Side-chain swaps in a nanobody designed against ParE

Target, the bacterial plasmid stabilization protein ParE: MTDYVLTSAAEADLRGTILYTRLQWGDEQLRRYIDTLEHALVDVARGLGTCRPMESIAPDLRMVRCEHHFVFCLPRPDAPALIIANFP

Starting nanobody (VHH): QVQLQESGGGLVQAGGSLRLSCAASGNSSSSHIEGWYRQAPGKEREFVASIFSFGFTFYADSVKGRFTISRDNAKNTVYLQMNSLKPEDTAVYYCAVIEFYDYDSDDDDYYWGQGTQVTVSS

In silico complex, binder last:
């Protein structure tokens, strides 16, 4: 079921973004952001959507832009894809 | 913009070690990745190692277990520790910083150093 997992650093960044979005824009905007992000993460983990290969940075690394962030993902053969960073 | 200066290259016998340094100045972006690349004569530049903020590192298969990338944030300096060197590691080594800006496109900026020669003799 799990297409991806986040590193501790990526989780912390996401948590901060969630809190900021809720406080600044409210629950409805947060819900839309989370839905958009979840779709982007699933797509990049599956190699779908508009992901960009980042071979010059690391083998097999992918990047996708979601809203105002750059999301870096490392697919793994026998494990869920690893979400490494969510750069603002 | 970023200016990069490599140092630490030289001549070493096979099996030896070297540590390369890459000092950065003029940094303005909080979102960046640093890396080491190498180019042997007549070949294309190839990826060696990279490091993300907060410690994620990647290595080319040919150097795994022998090379270690690390960062000293206080000195704004990235290192490449090269152990068990082989003649095949002979190349000019370049450091790079890749900065990501808030753009409508997927453009990113690579900033390169001038390179430092590493020569490994038999």
């Amino acid at each position: 079921m799990t297409d991806y997992v986040l590193t501790s650093a990526a989780e912390a960044d996401l948590r901060g973004t969630i809190l900021y979005t809720r406080l600044q824009w409210g629950d409805e905007q947060l819900r839309r952001y989370i839905d958009t992000l979840e779709h982007a993460l699933v797509d990049v983990a599956r190699g779908l959507g508009t992901c960009r290969p980042m071979e010059s940075i690391a083998p097999d690394l992918r990047m996708v832009r979601c809203e105002h962030h750059f999301v870096f993902c490392l697919p793994r053969p026998d494990a869920p894809a690893l979400i490494i960073a969510n750069f603002p | 913009q970023v200016q990069l200066q490599e140092s630490g290259g030289g001549l070493v016998q096979a099996g030896g070690s070297l540590r390369l340094s890459c000092a950065a100045s003029g940094n303005s972006s909080s979102s960046h990745i640093e890396g080491w690349y190498r180019q042997a004569p007549g070949k294309e530049r190839e990826f060696v190692a990279s490091i993300f903020s907060f410690g994620f590192t990647f290595y080319a298969d040919s150097v795994k277990g022998r090379f270690t990338i690390s960062r000293d944030n206080a000195k704004n300096t990235v290192y490449l520790q090269m152990n068990s060197l082989k003649p095949e590691d002979t190349a000019v080594y370049y450091c790079a910083v890749i900065e990501f800006y808030d753009y409508d496109s997927d453009d990113d900026d690579y900033y390169w150093g001038q390179g430092t020669q590493v020569t490994v003799s038999s």

The site centered on a hydrophobic strand surface of ParE (F70, F72, L74, I84, F87), flanked by a loop running through R52, M54, S56, I57, A58 and P59 and by a helix bearing A9 and D13. All three CDRs of the nanobody met this surface, while its framework residues Y37 and F47 lay against the loop. Numbering is sequential along each chain rather than by an antibody scheme. Every structure and every effect on binding came from computational prediction, and none was measured. Each variant was made from the current lead, initially the starting nanobody, and compared with it.

The CDR1 swap I33->L was predicted to be severely damaging. The isoleucine had rested against target I57, F72 and F87, whereas the leucine variant could not be placed reliably. The two side chains are equally large and nonpolar, so their different branching may have mattered. The lead was unchanged.

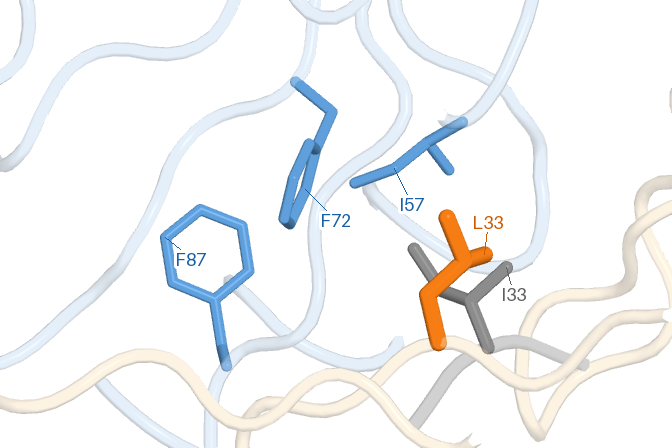
The I33->L swap beside target I57, F72 and F87, with the old side chain in gray, the new one in orange and target residues in blue. These views use one predicted model apiece and draw its polar contacts as dashes; the text goes by what most predictions agree on, which may be fewer bonds.

With S50->N in CDR2, the modelled interaction became much weaker. The serine had touched target I57 and hydrogen-bonded to its backbone. No dependable binding geometry emerged for the variant, so crowding of the target loop by the longer asparagine was only a possible explanation. Serine was retained.

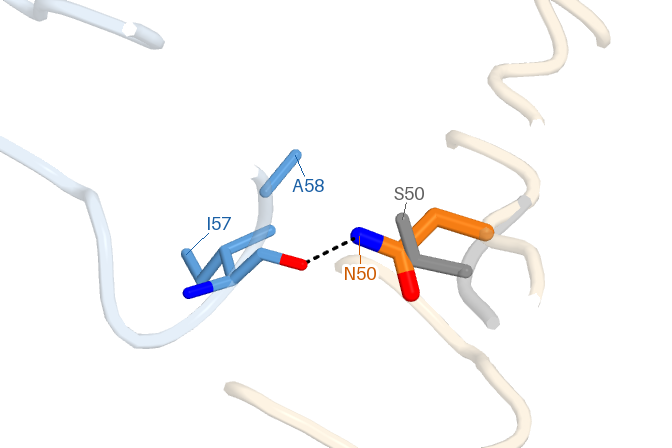
The S50->N swap with target I57 and A58.

The pair F52->W/D104->R was expected to reduce affinity and was dropped. Binder F52, in CDR2, had nestled among target F72, I84, A85 and F87, and the backbone of D104, in CDR3, had hydrogen-bonded to target R65. The variant's placement was uncertain. Either a bulkier ring in the hydrophobic patch or a positive charge near R65 could have been responsible.

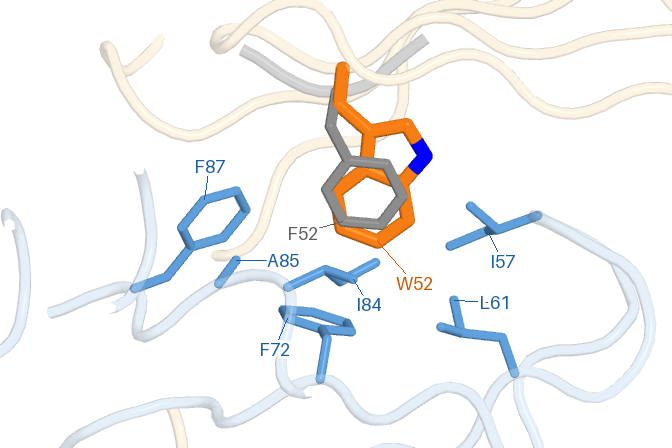
The F52->W swap with target I57, L61, F72, I84, A85 and F87.

F54->N in CDR2 was predicted to be advantageous. The phenylalanine had leaned only on target A9. Asparagine kept that contact, reached target D13, and hydrogen-bonded to both D13 and the backbone of target I84, while binder F58 gained contact with target L61. An amide probably suited this polar edge of the site better than a ring unable to form such bonds. This variant became the current lead.

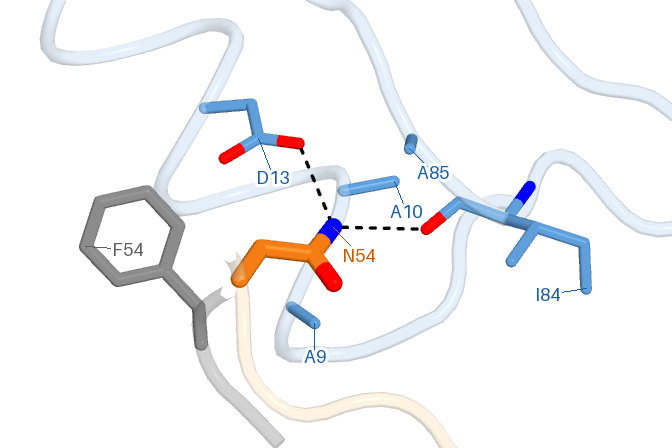
The F54->N swap with target A9, A10, D13, I84 and A85, the old binder overlaid on the new pose.

Y110->K in CDR3 left predicted binding essentially unchanged. The tyrosine had hydrogen-bonded to target S56, which the lysine merely grazed, suggesting that this bond contributed little. The lead kept its tyrosine.

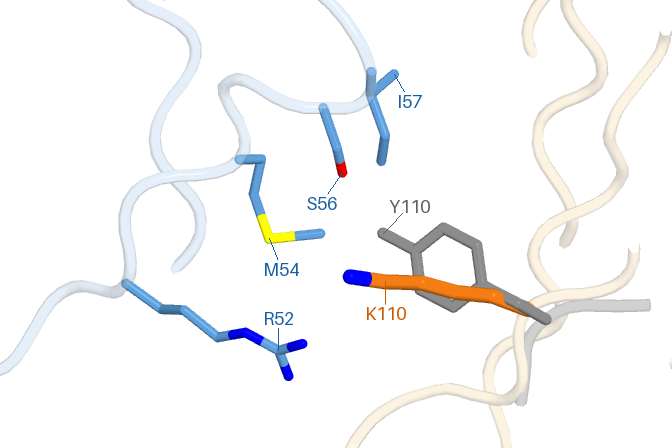
The I57-containing target loop (R52, M54, S56 and I57) beside the Y110->K swap.

I33->N was predicted to be harmful and was not kept. Asparagine held on to target I57 but no longer reached F72 or F87. Elsewhere, binder F100 lost target F87 and binder F52 traded target A85 for L61, while binder N54 gained target F87 and the S105 backbone bonded to target R52. A polar amide was probably ill suited to these nonpolar surroundings.

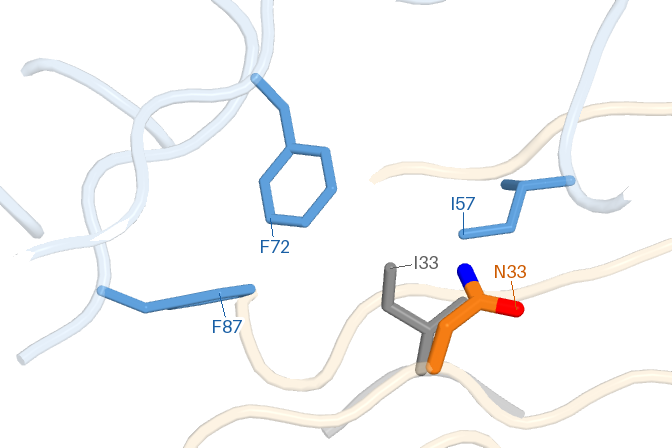
The I33->N swap with target I57, F72 and F87.

The CDR3 swap D102->G was predicted to be tolerated. In the current lead, the aspartate formed a salt bridge with target R65 and lay against target H68, hydrogen-bonding to it. Glycine only brushed these residues and target F70. The contacts did not explain why such a loss cost so little, and aspartate stayed.

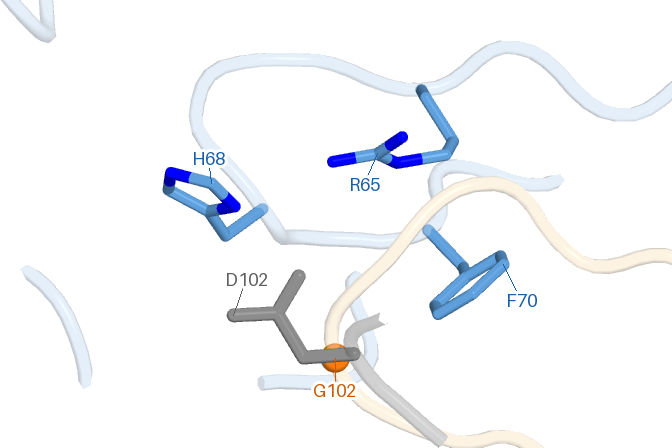
The D102->G swap with target R65, H68 and F70.

For I33->V, predicted binding was about the same, and isoleucine remained. Like asparagine, valine touched target I57 but not F72 or F87, so losing those contacts could not by itself account for the asparagine result. Together with the leucine variant, this suggested a preference for a nonpolar side chain branched at the beta carbon, as isoleucine and valine are.

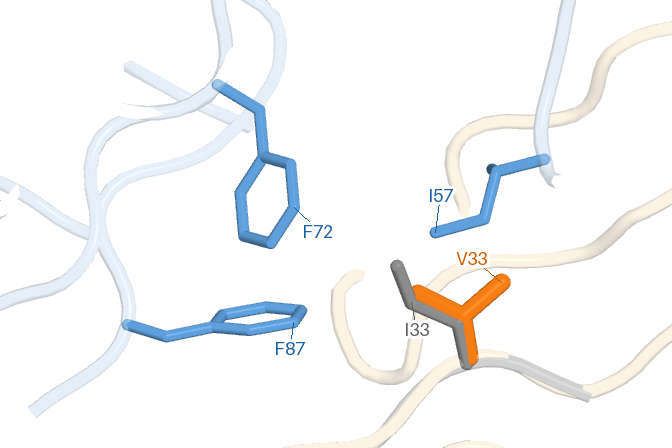
The I33->V swap with target I57, F72 and F87.

N54->T/Y110->E weakened the modelled interaction and was set aside. Threonine lost the hydrogen bonds to target D13 and the I84 backbone, leaving only glancing contacts, and glutamate lost the bond to target S56. Binder F52 gained target L61. Since lysine had been tolerated at 110, the shorter side chain at 54 was the likelier cause, although an effect of the added negative charge could not be excluded.

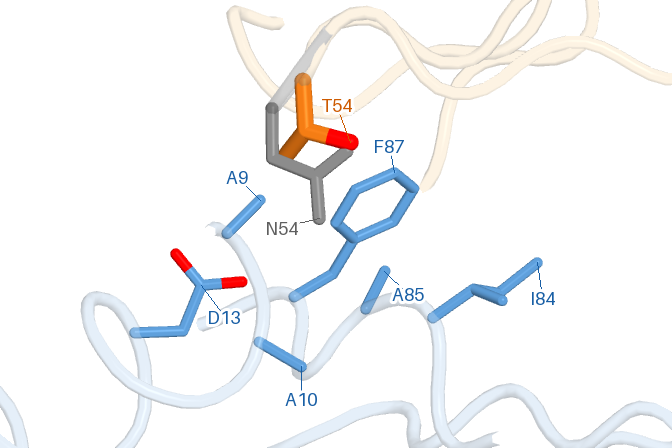
The N54->T swap with target A9, A10, D13, I84, A85 and F87.

D108->Y in CDR3 was predicted to be harmless. A salt bridge to target R52 gave way to contact between the ring and target M54 and M63, plausibly an even trade of a charge pair for nonpolar burial. The current lead stood.

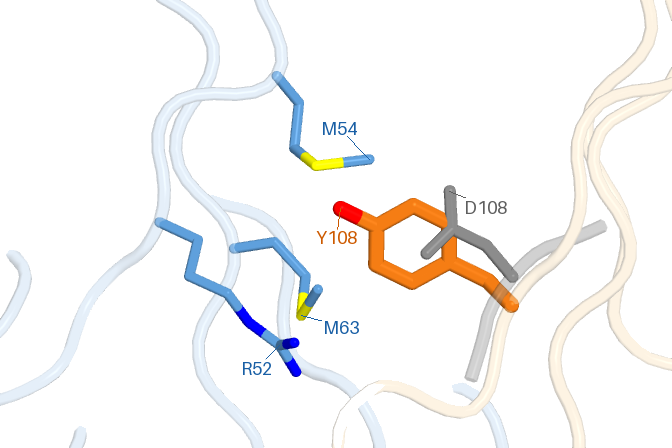
The D108->Y swap with target R52, M54 and M63.

Y101->V/D106->Y, both in CDR3, had no appreciable effect on predicted binding and were not adopted. Y101 had only skimmed target R65 and F70, and valine made no lasting contact. Position 106 went from a faint contact with target R52 to an equally faint one with R65. Both positions appeared peripheral.

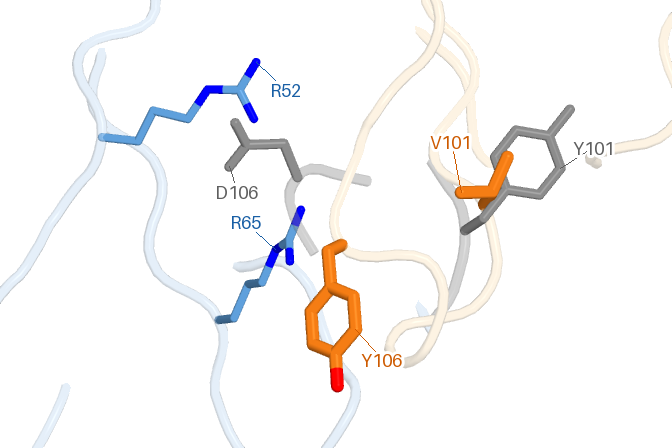
The Y101->V and D106->Y swaps with target R52 and R65.

S105->D in CDR3 was not expected to alter affinity. Serine and aspartate alike only just reached target R65, and the added charge formed no salt bridge with it. Serine was kept.

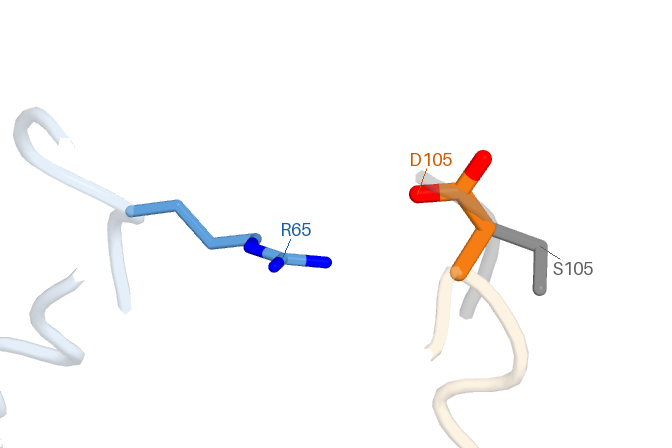
The S105->D swap with target R65.

With I98->T in CDR3, predicted binding was improved. Both side chains lay against target I57, but the surrounding contacts shifted. Binder Y37 moved its hydrogen bond from the backbone of target S56 to that of I57 and settled against I57, and binder F52 gained target L61. Meanwhile, binder F47 lost contact with I57 and S50 lost its bond to the I57 backbone. The smaller threonine may have let the target loop seat more favorably. The variant became the current lead.

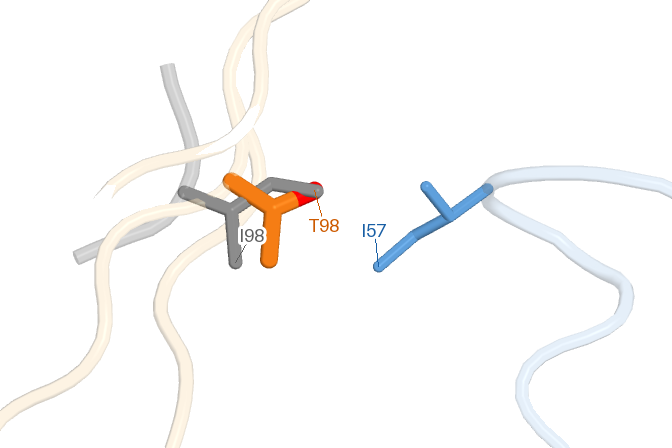
The I98->T swap with target I57.

On this new background, S105->D again left predicted binding unchanged. The serine now had no persistent target contact, and aspartate came only marginally within reach of target R65. The binder's D104 backbone bonded to R65 and its Y110 leaned on target S56, without evident benefit, so the swap was not carried forward.

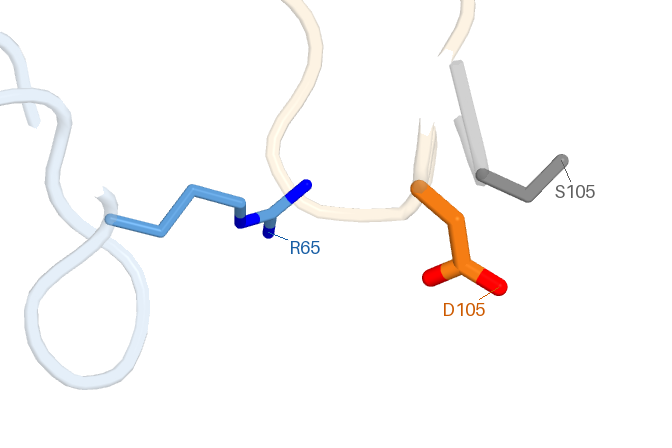
The S105->D swap with target R65.

H32->W in CDR1 was predicted to be tolerated. Histidine and tryptophan both made only slight contact with target F87, so the larger ring apparently found no further surface to cover. Histidine stayed.

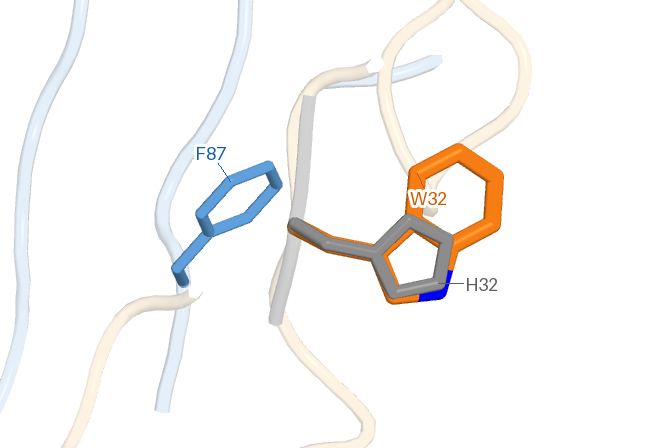
The H32->W swap with target F87.

The CDR2 pair N54->D/F58->Y was expected to reduce affinity sharply and was discarded. Aspartate still touched target A9 and bonded to target T7, but lost the hydrogen bonds to D13 and the I84 backbone. Target F87 lost contact with binder positions 31, 33, 52 and 54, while binder S31 and F100 picked up target F70 and I57, respectively. Tyrosine met target A58 and L74 just as phenylalanine had. Suspicion therefore fell on the aspartate, which lacks the amide's hydrogen-bond donor and would repel D13, although it was not tested alone.

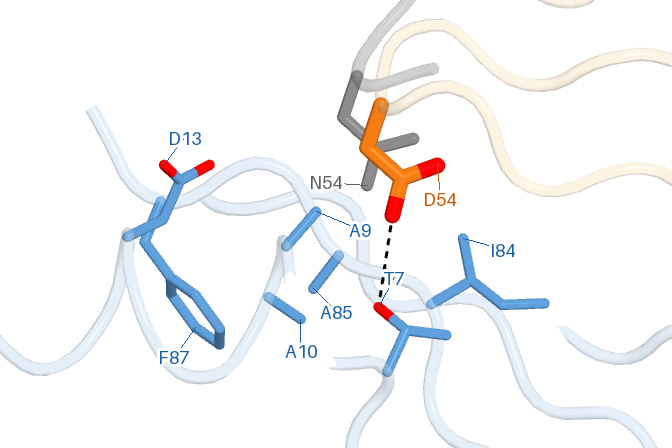
The N54->D swap with target T7, A9, A10, D13, I84, A85 and F87.

F58->Y/D108->Y was predicted to be helpful and became the current lead. Y58 preserved the ring contacts with target A58 and L74 and added a hydrogen bond to the backbone of target P59. D108 had by then lost any stable target contact, whereas Y108 lay along target R52 and M54 and hydrogen-bonded to R52. Each tyrosine thus combined ring contact with a polar bond. D108->Y alone had been neutral, but on an earlier lead, so neither swap could be given sole credit.

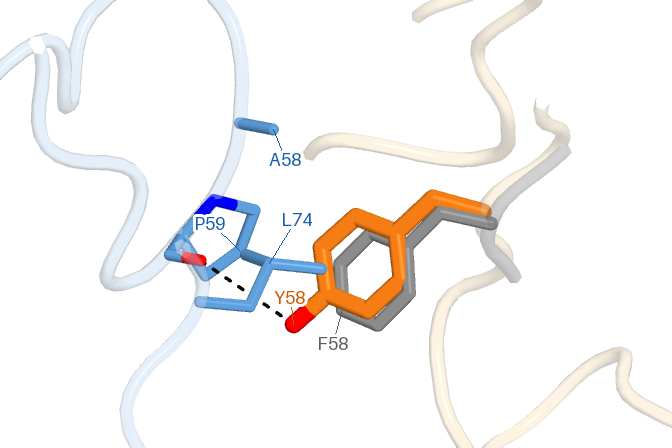
The F58->Y swap with target A58, P59 and L74.

With S105->F, the modelled interaction was neither stronger nor weaker. Neither side chain engaged the target consistently, which fitted the indifference of this position to aspartate. The lead was unchanged.

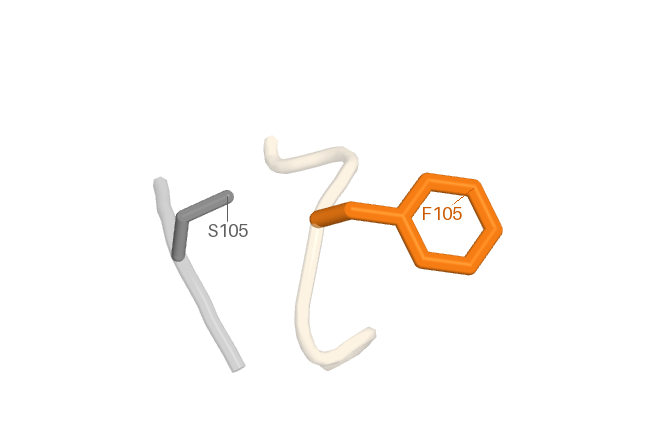
The S105->F swap, with the old binder overlaid on the new pose and no target residue near enough to be drawn.

D102->E was predicted to be harmless but brought no gain, and aspartate was retained. The salt bridge to target R65 and the interactions with H68 were replaced by a hydrogen bond from the binder backbone to R65, and binder S31 lost its bond to the backbone of target P88. As with glycine, the prediction seemed to depend little on the aspartate's contacts.

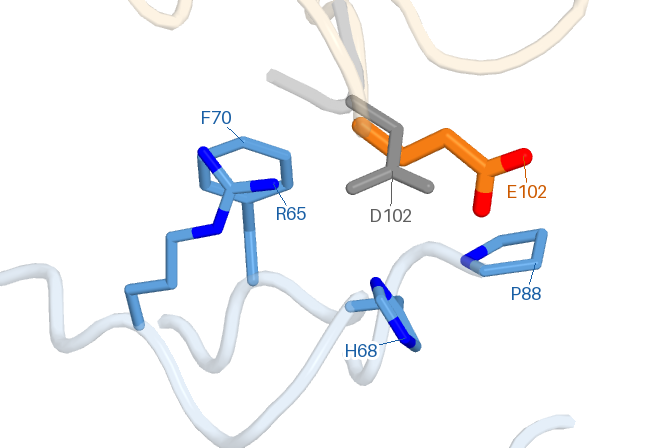
The D102->E swap with target R65, H68, F70 and P88.

The best design overall carried F54->N/F58->Y/I98->T/D108->Y. Its predicted binding was greatly improved over the starting nanobody, and its interface was modelled with confidence.

Final nanobody: QVQLQESGGGLVQAGGSLRLSCAASGNSSSSHIEGWYRQAPGKEREFVASIFSNGFTYYADSVKGRFTISRDNAKNTVYLQMNSLKPEDTAVYYCAVTEFYDYDSDDYDYYWGQGTQVTVSS

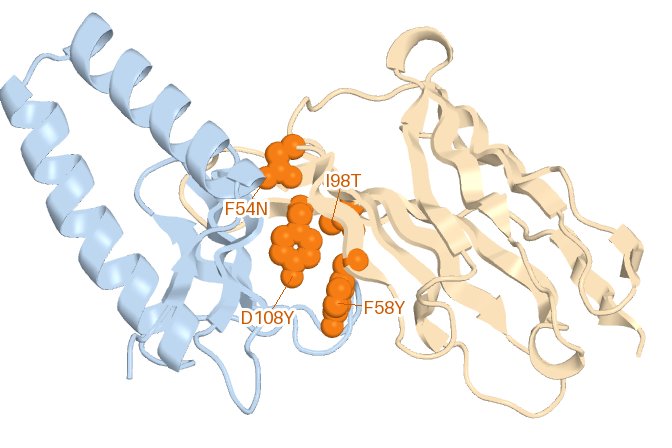
The final complex, with the target in pale blue, the binder in pale orange and the side chains that differ from the start as orange spheres.

Taken together, the predictions favored a binder that covered the hydrophobic strands of ParE and formed hydrogen bonds around their rim. Binder F52, F56 and F100 supplied the aromatic cover in the final model, although none was varied alone. Position 33, facing target I57, F72 and F87, called for isoleucine or valine, and position 54 was best served by asparagine, a neutral amide able to bond to target D13 and the I84 backbone. Along the target loop, the predictions favored a small serine at binder position 50, threonine over isoleucine at 98, and tyrosines at 58 and 108 together, reaching the target's P59 backbone and R52.

The predictions argued against leucine or asparagine at binder position 33 and asparagine at 50. Less certainly, because they came in pairs, they also disfavored threonine or aspartate at 54 and the combination of tryptophan at 52 with arginine at 104. Positions 32, 101, 102, 105 and 106 tolerated the swaps tried, as did 110 with lysine, and the salt bridges to target R52 and R65 could each be given up with little predicted cost.